A tryptophan on one helix of 2-amino-3-carboxymuconate-6-semialdehyde decarboxylase, with acidic residues nearby, was the landmark of this target site. A 64-residue minibinder started with its first helix against that patch and its fourth strand paired with a target strand. None of these binders was made or assayed, and every structure and binding effect is a prediction.

Target sequence: MRSIDIHAHISPEGYIRAVEKEEDWYGVGGLSHRFHRAVPRTMWTPEQRLTDMDSLGVDVHVLSTNAVFYCYDADAAKVAAMDWECNDYVSQLTKDHPDRFAGLANLPMQDVAAAATELERAMTQLGLKGAMIDDHVNGITYDDPQFFPLWEVAEQTAP

Starting binder: MEYTLEEQLKYIESFDRAFRRYYGDRIEEAKYYKDGDALVASYKLKNKKIFTFVFEDGEIILLF

Predicted complex (target, then binder):
């Protein structure tokens, strides 16, 4: 029987280094840094995570960055750049450990065109299995037609 | 932002109605179920592609 955890949140290596230097990372800082220091497993290296998974008998983590990295109220171009780095990192982990890690993209949902572009990249180039998103974008829920182009990209790129 | 269970159910129903309206007859089958605290909507399209939306803790996981 395979044990799979779909809420396995990680921090990108670049963010971890910024926390260590007490520097903002694409505008993520302050309270977010305090949260990550207080919850050490969010700052684990892949090796520490694998060791914990082995000790608990968990076969697969479906990796994503946690909710502090959504940033839907921030500048879209900055968030898109951050997501590019986040998704590359998650992708590399899944390629390094394909039997233990699968990955979900973070998307710049405040800019649907940018989110669609990043989702296409995540699915067709990075081998990610989907995305993790907040349940709304600045008060707008996903029944709004503005998000439908994103679902079309998902259809076009799904295996 | 946290929602009551009633608000979350209304959201999921509104999303499902919008998704079905947009995709229309391209949807071959839809399944709705609970997996622990998660609510899951899975749509199989006529082109065999499956969209799965997992609604949990104010977040949505999209699986393709």
């Amino acid at each position: 029987m395979r044990s799979i955890d779909i809420h396995a949140h990680i921090s990108p290596e670049g963010y971890i280094r910024a926390v260590e230097k007490e520097e903002d990372w694409y505008g993520v800082g302050g309270l977010s840094h305090r949260f990550h220091r207080a919850v050490p497993r969010t700052m684990w290296t892949p090796e520490q995570r694998l060791t914990d998974m082995d000790s608990l008998g968990v076969d697969v983590h479906v990796l994503s960055t946690n909710a502090v990295f959504y940033c839907y109220d921030a500048d879209a171009a900055k968030v898109a750049a951050m997501d590019w780095e986040c998704n590359d990192y998650v992708s590399q982990l899944t390629k390094d450990h394909p039997d233990r890690f699968a990955g979900l993209a973070n998307l710049p949902m405040q800019d649907v065109a940018a989110a669609a572009t990043e989702l296409e990249r995540a699915m067709t180039q990075l081998g990610l299995k989907g995305a993790m998103i907040d349940d709304h974008v600045n008060g707008i829920t996903y029944d709004d037609p503005q998000f439908f182009p994103l679902w079309e990209v998902a259809e076009q790129t799904a295996p | 932002m946290e929602y009551t269970l009633e608000e979350q159910l209304k959201y999921i129903e509104s999303f499902d109605r919008a998704f079905r309206r947009y995709y229309g007859d391209r949807i071959e089958e839809a399944k709705y179920y609970k997996d622990g605290d998660a609510l899951v909507a899975s749509y199989k399209l006529k082109n065999k592609k499956i969209f799965t939306f997992v609604f949990e803790d104010g977040e949505i996981i999209l699986l393709f």

A script made each mutant from the best design so far, and only improvements were carried forward. Mutated positions always belong to the binder.

## Mutant 1: E59→F

E59, on the binder's fourth strand, hydrogen-bonded to target Y70. With E59→F, predicted binding was about the same. The phenylalanine lay against target H7 and M132 instead, perhaps an even trade.

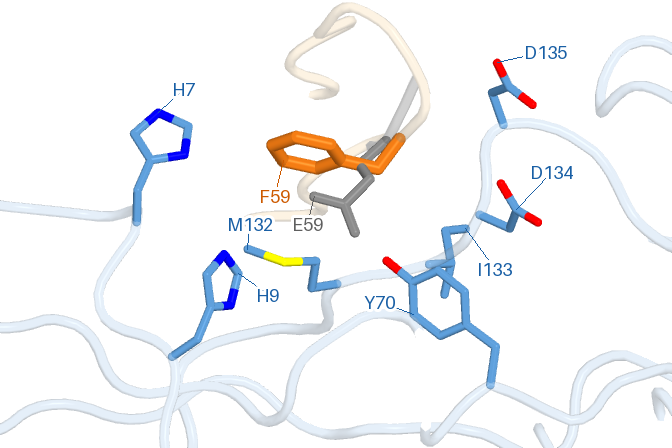
E59→F, with the old side chain gray, the new one orange, and target residues including H7, Y70 and M132 blue. Each close-up shows one of several predicted models, with close polar atoms joined by dashes; some don't hold up in repeat predictions, and the text doesn't count them.

## Mutant 2: A18→T

A18, in the first helix, rested against target D143. A18→T left predicted affinity essentially unchanged. Threonine reached target W151 and hydrogen-bonded to the backbone of Y142 and D143, gains that may only have repaid the cost of burying a hydroxyl.

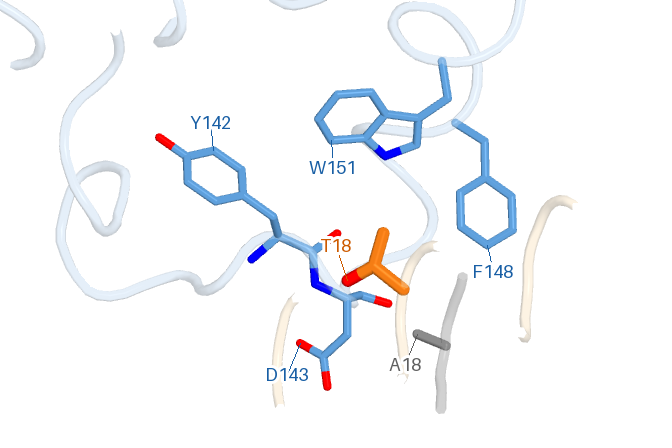
A18→T beside target Y142, D143 and W151.

## Mutant 3: F53→Y and L63→P

Binder F53, on the third strand, had no lasting target contact, while L63, on the fourth, grazed target L104 and K129. The mutant was less likely to bind, by the model, and could not be placed reliably. Proline lacks a backbone NH and may have disrupted strand pairing, though neither mutation was tried alone.

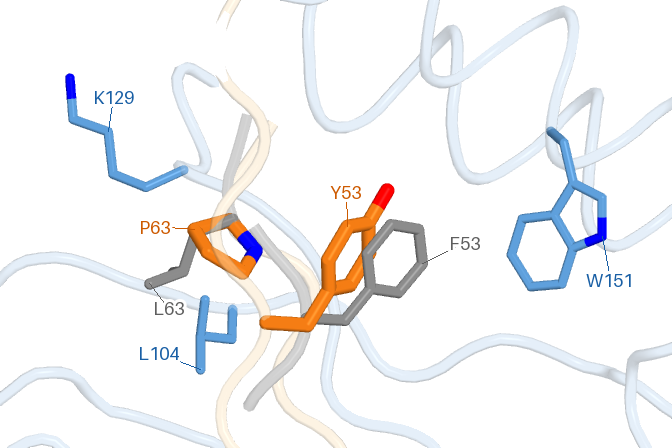
F53→Y and L63→P with target L104, K129 and W151.

## Mutant 4: Y22→F and F51→K

Binder Y22, in the first helix, touched target F148 and E152, and third-strand F51 touched target A154 and E155. Predicted binding held level. F22 met target W151 and E152, while K51 formed a salt bridge with E155. Binder R26 lost its own bridge to E155, so one charge pair may simply have replaced another.

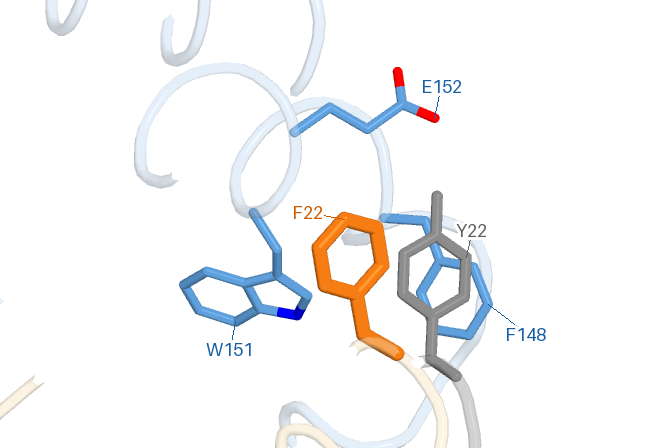
Y22→F among target F148, W151 and E152.

## Mutant 5: E59→R

E59→R reversed the charge of the residue bonded to target Y70. The mutation was computed to be about neutral. Arginine hydrogen-bonded to target H9 and touched M132, suggesting that quite different side chains could find partners here.

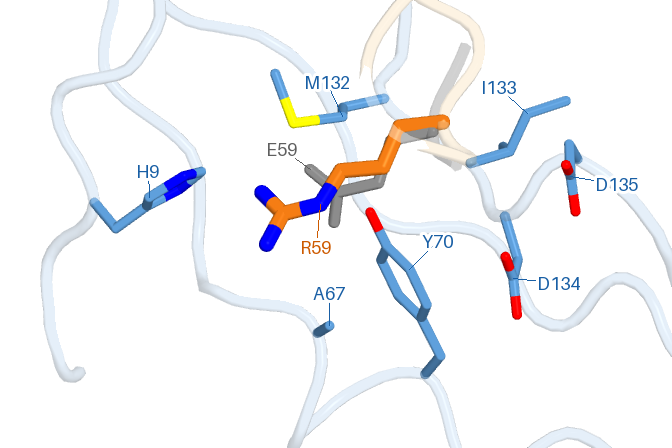
E59→R near target H9, Y70 and M132.

## Mutant 6: Y23→F

Y23, in the binder's first helix, leaned on target W151 and E155 and hydrogen-bonded to the W151 backbone. Predicted affinity rose with Y23→F, and the mutation was kept. The ring retained both neighbors without the hydrogen bond, so the hydroxyl may have cost more to remove from water than its bond returned.

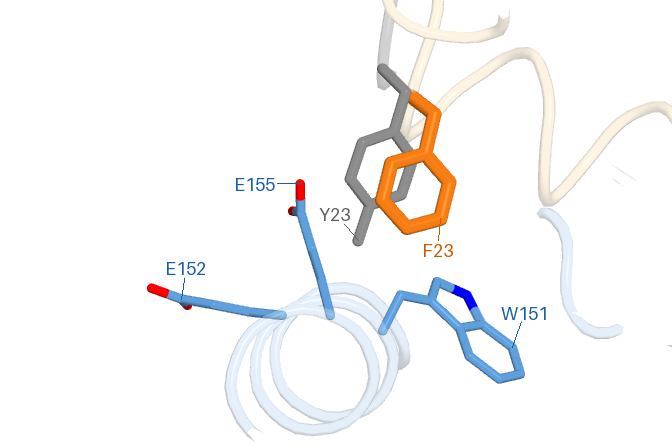
Y23→F against target W151 and E155.

## Mutant 7: I61→N and L62→M

On the fourth strand, I61 contacted target I6, H7, L104 and M132, while L62 lay against target A131 and I133. Predicted binding barely moved. N61 kept only L104, whereas M62 preserved a backbone bond to A131 and added target W151. Loss and gain may have cancelled.

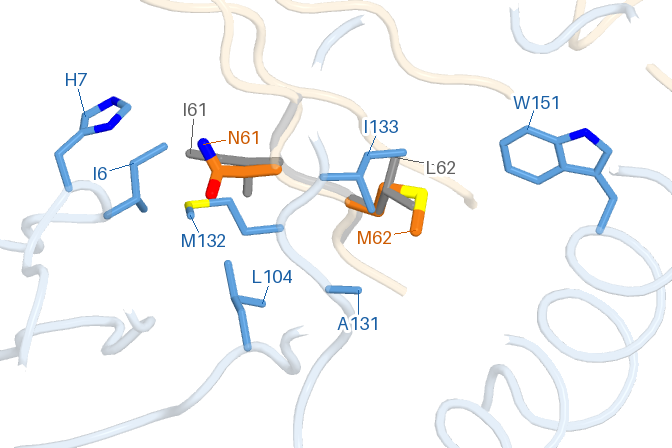
I61→N and L62→M with target L104, A131, I133 and W151.

## Mutant 8: F15→W

F15, in the first helix, sat against target Y142 and W151. F15→W was expected to leave affinity much as it was. The larger ring also reached target I133, but extra bulk apparently offered little here.

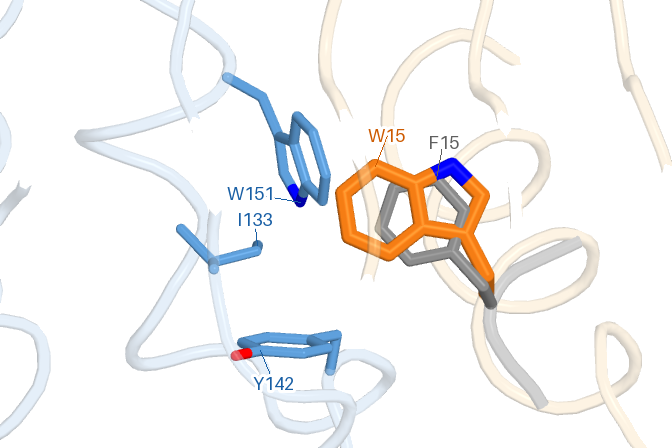
F15→W beside target I133, Y142 and W151.

## Mutant 9: V54→I

V54, on the third strand, touched target I6. V54→I made no real difference to predicted binding. Isoleucine met the same residue, its extra carbon finding no new partner.

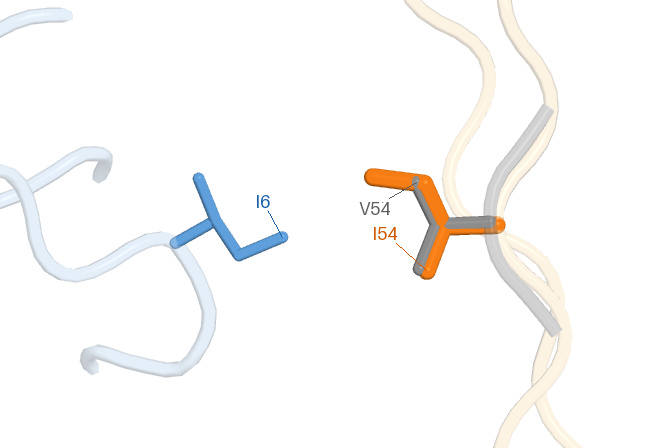
V54→I next to target I6.

## Mutant 10: Y3→R

Y3, in the binder's opening loop, hydrogen-bonded to target D135. Predicted binding was stronger with Y3→R, which joined F23 in the best design so far. Arginine formed salt bridges with target D134 and D135 and a hydrogen bond to H136. Its positive charge probably suited this acidic loop.

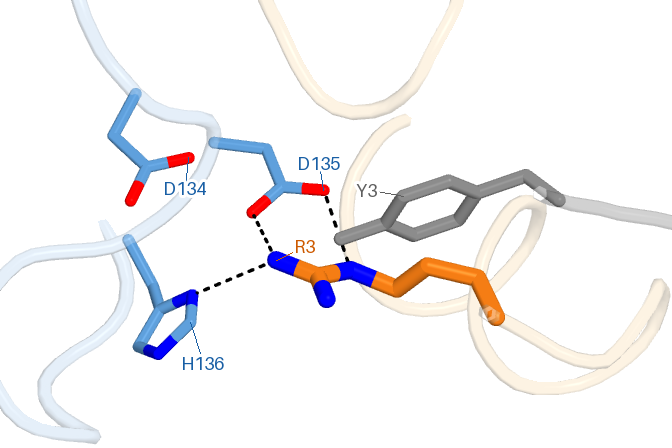
Y3→R at target D134, D135 and H136.

## Mutant 11: A18→S and A38→D

Binder A18 now touched target Y142 and D143, while A38, on the second strand, had no consistent partner. The pair was computed to be favorable, and both were carried forward. S18 hydrogen-bonded to target W151 and the Y142 backbone, and D38 to target H7. Either could explain the gain, though the neutral threonine mutant suggested that a hydroxyl at 18 was not automatically enough.

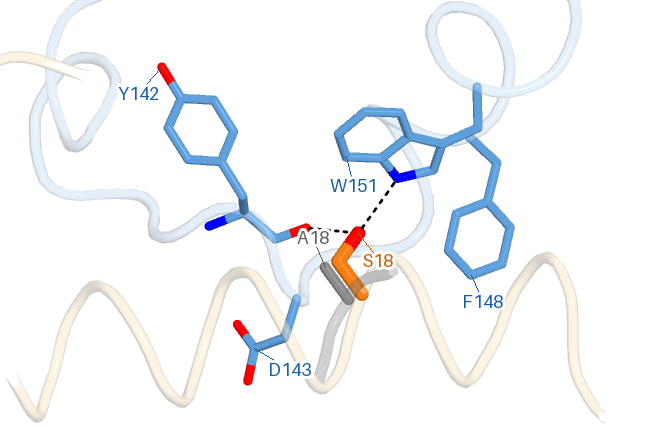
A18→S beside target Y142, D143 and W151.

## Mutant 12: F23→L

F23→L replaced the ring lying against target W151 and E155. Predicted affinity fell. Leucine made no sustained contact with the target, and binder F53 also lost touch with W151. An aromatic ring's reach seemed necessary to span this gap.

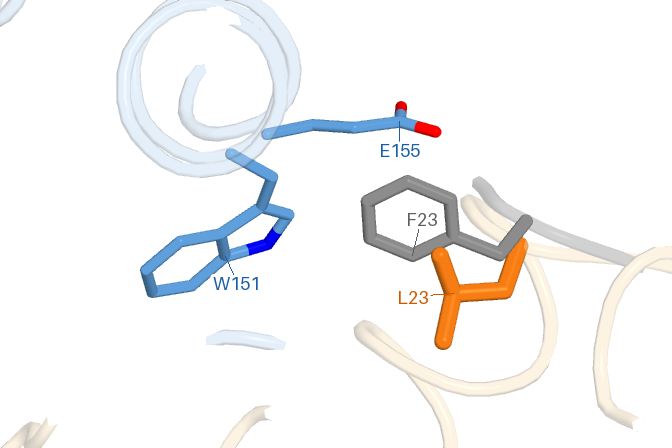
F23→L with target W151 and E155.

## Mutant 13: Y22→Q and K49→R

Binder Y22 lay against target F148, W151 and E152, and third-strand K49 hydrogen-bonded to the target backbone at E155 and A158. Together the mutations were expected to reduce affinity. R49 reproduced the lysine's contacts, while Q22 hydrogen-bonded to E152 and the F148 backbone. Losing the ring was a plausible cause, but was not isolated.

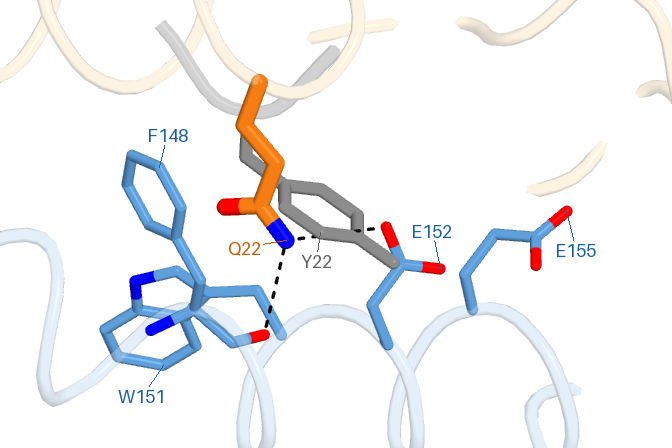
Y22→Q among target F148, W151 and E152.

## Mutant 14: F15→A and I61→A

Binder F15 contacted target Y142 and W151, and I61 contacted target I6 and L104. This mutant was more likely to bind, by the model, and became the best design so far. A15 touched only Y142, and A61 met target M132. Elsewhere, binder R3, N47 and E59 gained hydrogen bonds to target H136, E155 and Y70, respectively. Smaller side chains may have let the binder settle differently, though neither mutation can be credited alone.

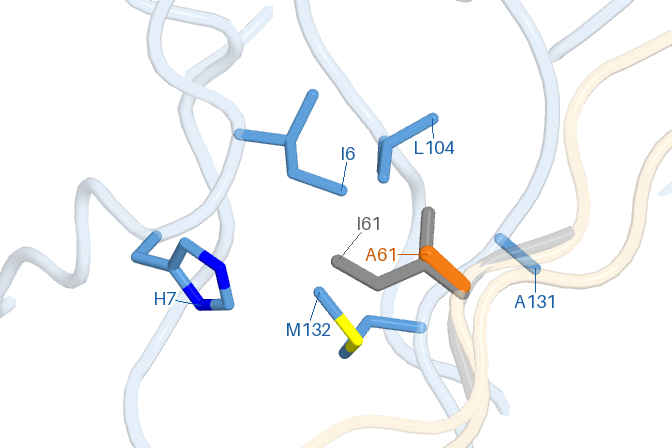
I61→A near target I6, L104 and M132.

## Mutant 15: S14→A

S14, in the first helix, rested on target T141 and D143. Predicted affinity stayed about level after S14→A. Alanine kept both contacts, so the hydroxyl appeared dispensable.

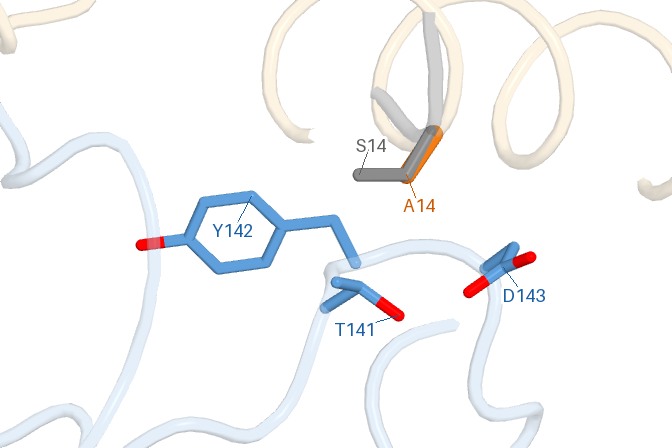
S14→A beside target T141 and D143.

## Mutant 16: Y22→L

Y22→L put a branched side chain in place of the ring against target F148, W151 and E152. Predicted binding was weaker. Leucine kept the same partners, so those contacts alone did not explain the result. Binder R3, S14 and A15 lost contacts, hinting that the ring had helped position the helix.

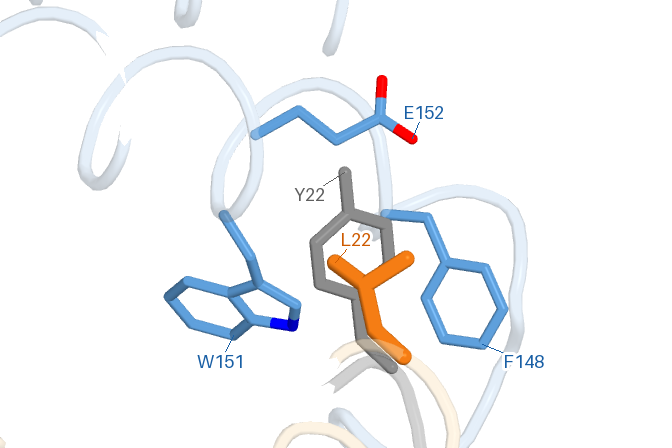
Y22→L among target F148, W151 and E152.

## What this target wants

The best design overall was mutant 14, carrying Y3→R, F15→A, A18→S, Y23→F, A38→D and I61→A. Its predicted binding was far stronger than the starting binder's, and its interface was modelled with confidence.

Final binder: MERTLEEQLKYIESADRSFRRYFGDRIEEAKYYKDGDDLVASYKLKNKKIFTFVFEDGEIALLF

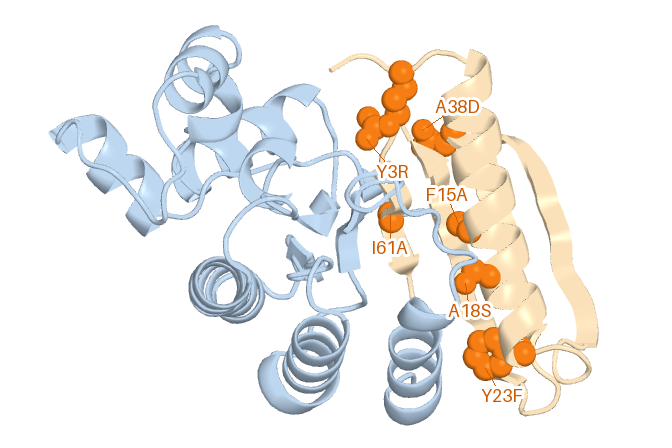
The final complex, with the target pale blue, the binder pale orange and the mutated side chains as orange spheres.

The predictions favored aromatic rings at binder positions 22 and 23, against the target helix bearing W151, with phenylalanine preferred at 23. They also favored arginine at 3, facing target D134 and D135. Serine at 18 with aspartate at 38 helped as a pair, as did alanines at 15 and 61.

From the start, the final design retained backbone hydrogen bonds from binder G58, I60, L62 and F64 to target D135, I133, A131 and K129, along with polar contacts from binder R26, N47 and K49 to target E155. Binder positions 14, 54 and 59 tolerated the substitutions tried. The predictions argued against leucine at 22 or 23 and, less certainly because they came in double mutants, against glutamine at 22 and proline in the pairing strand.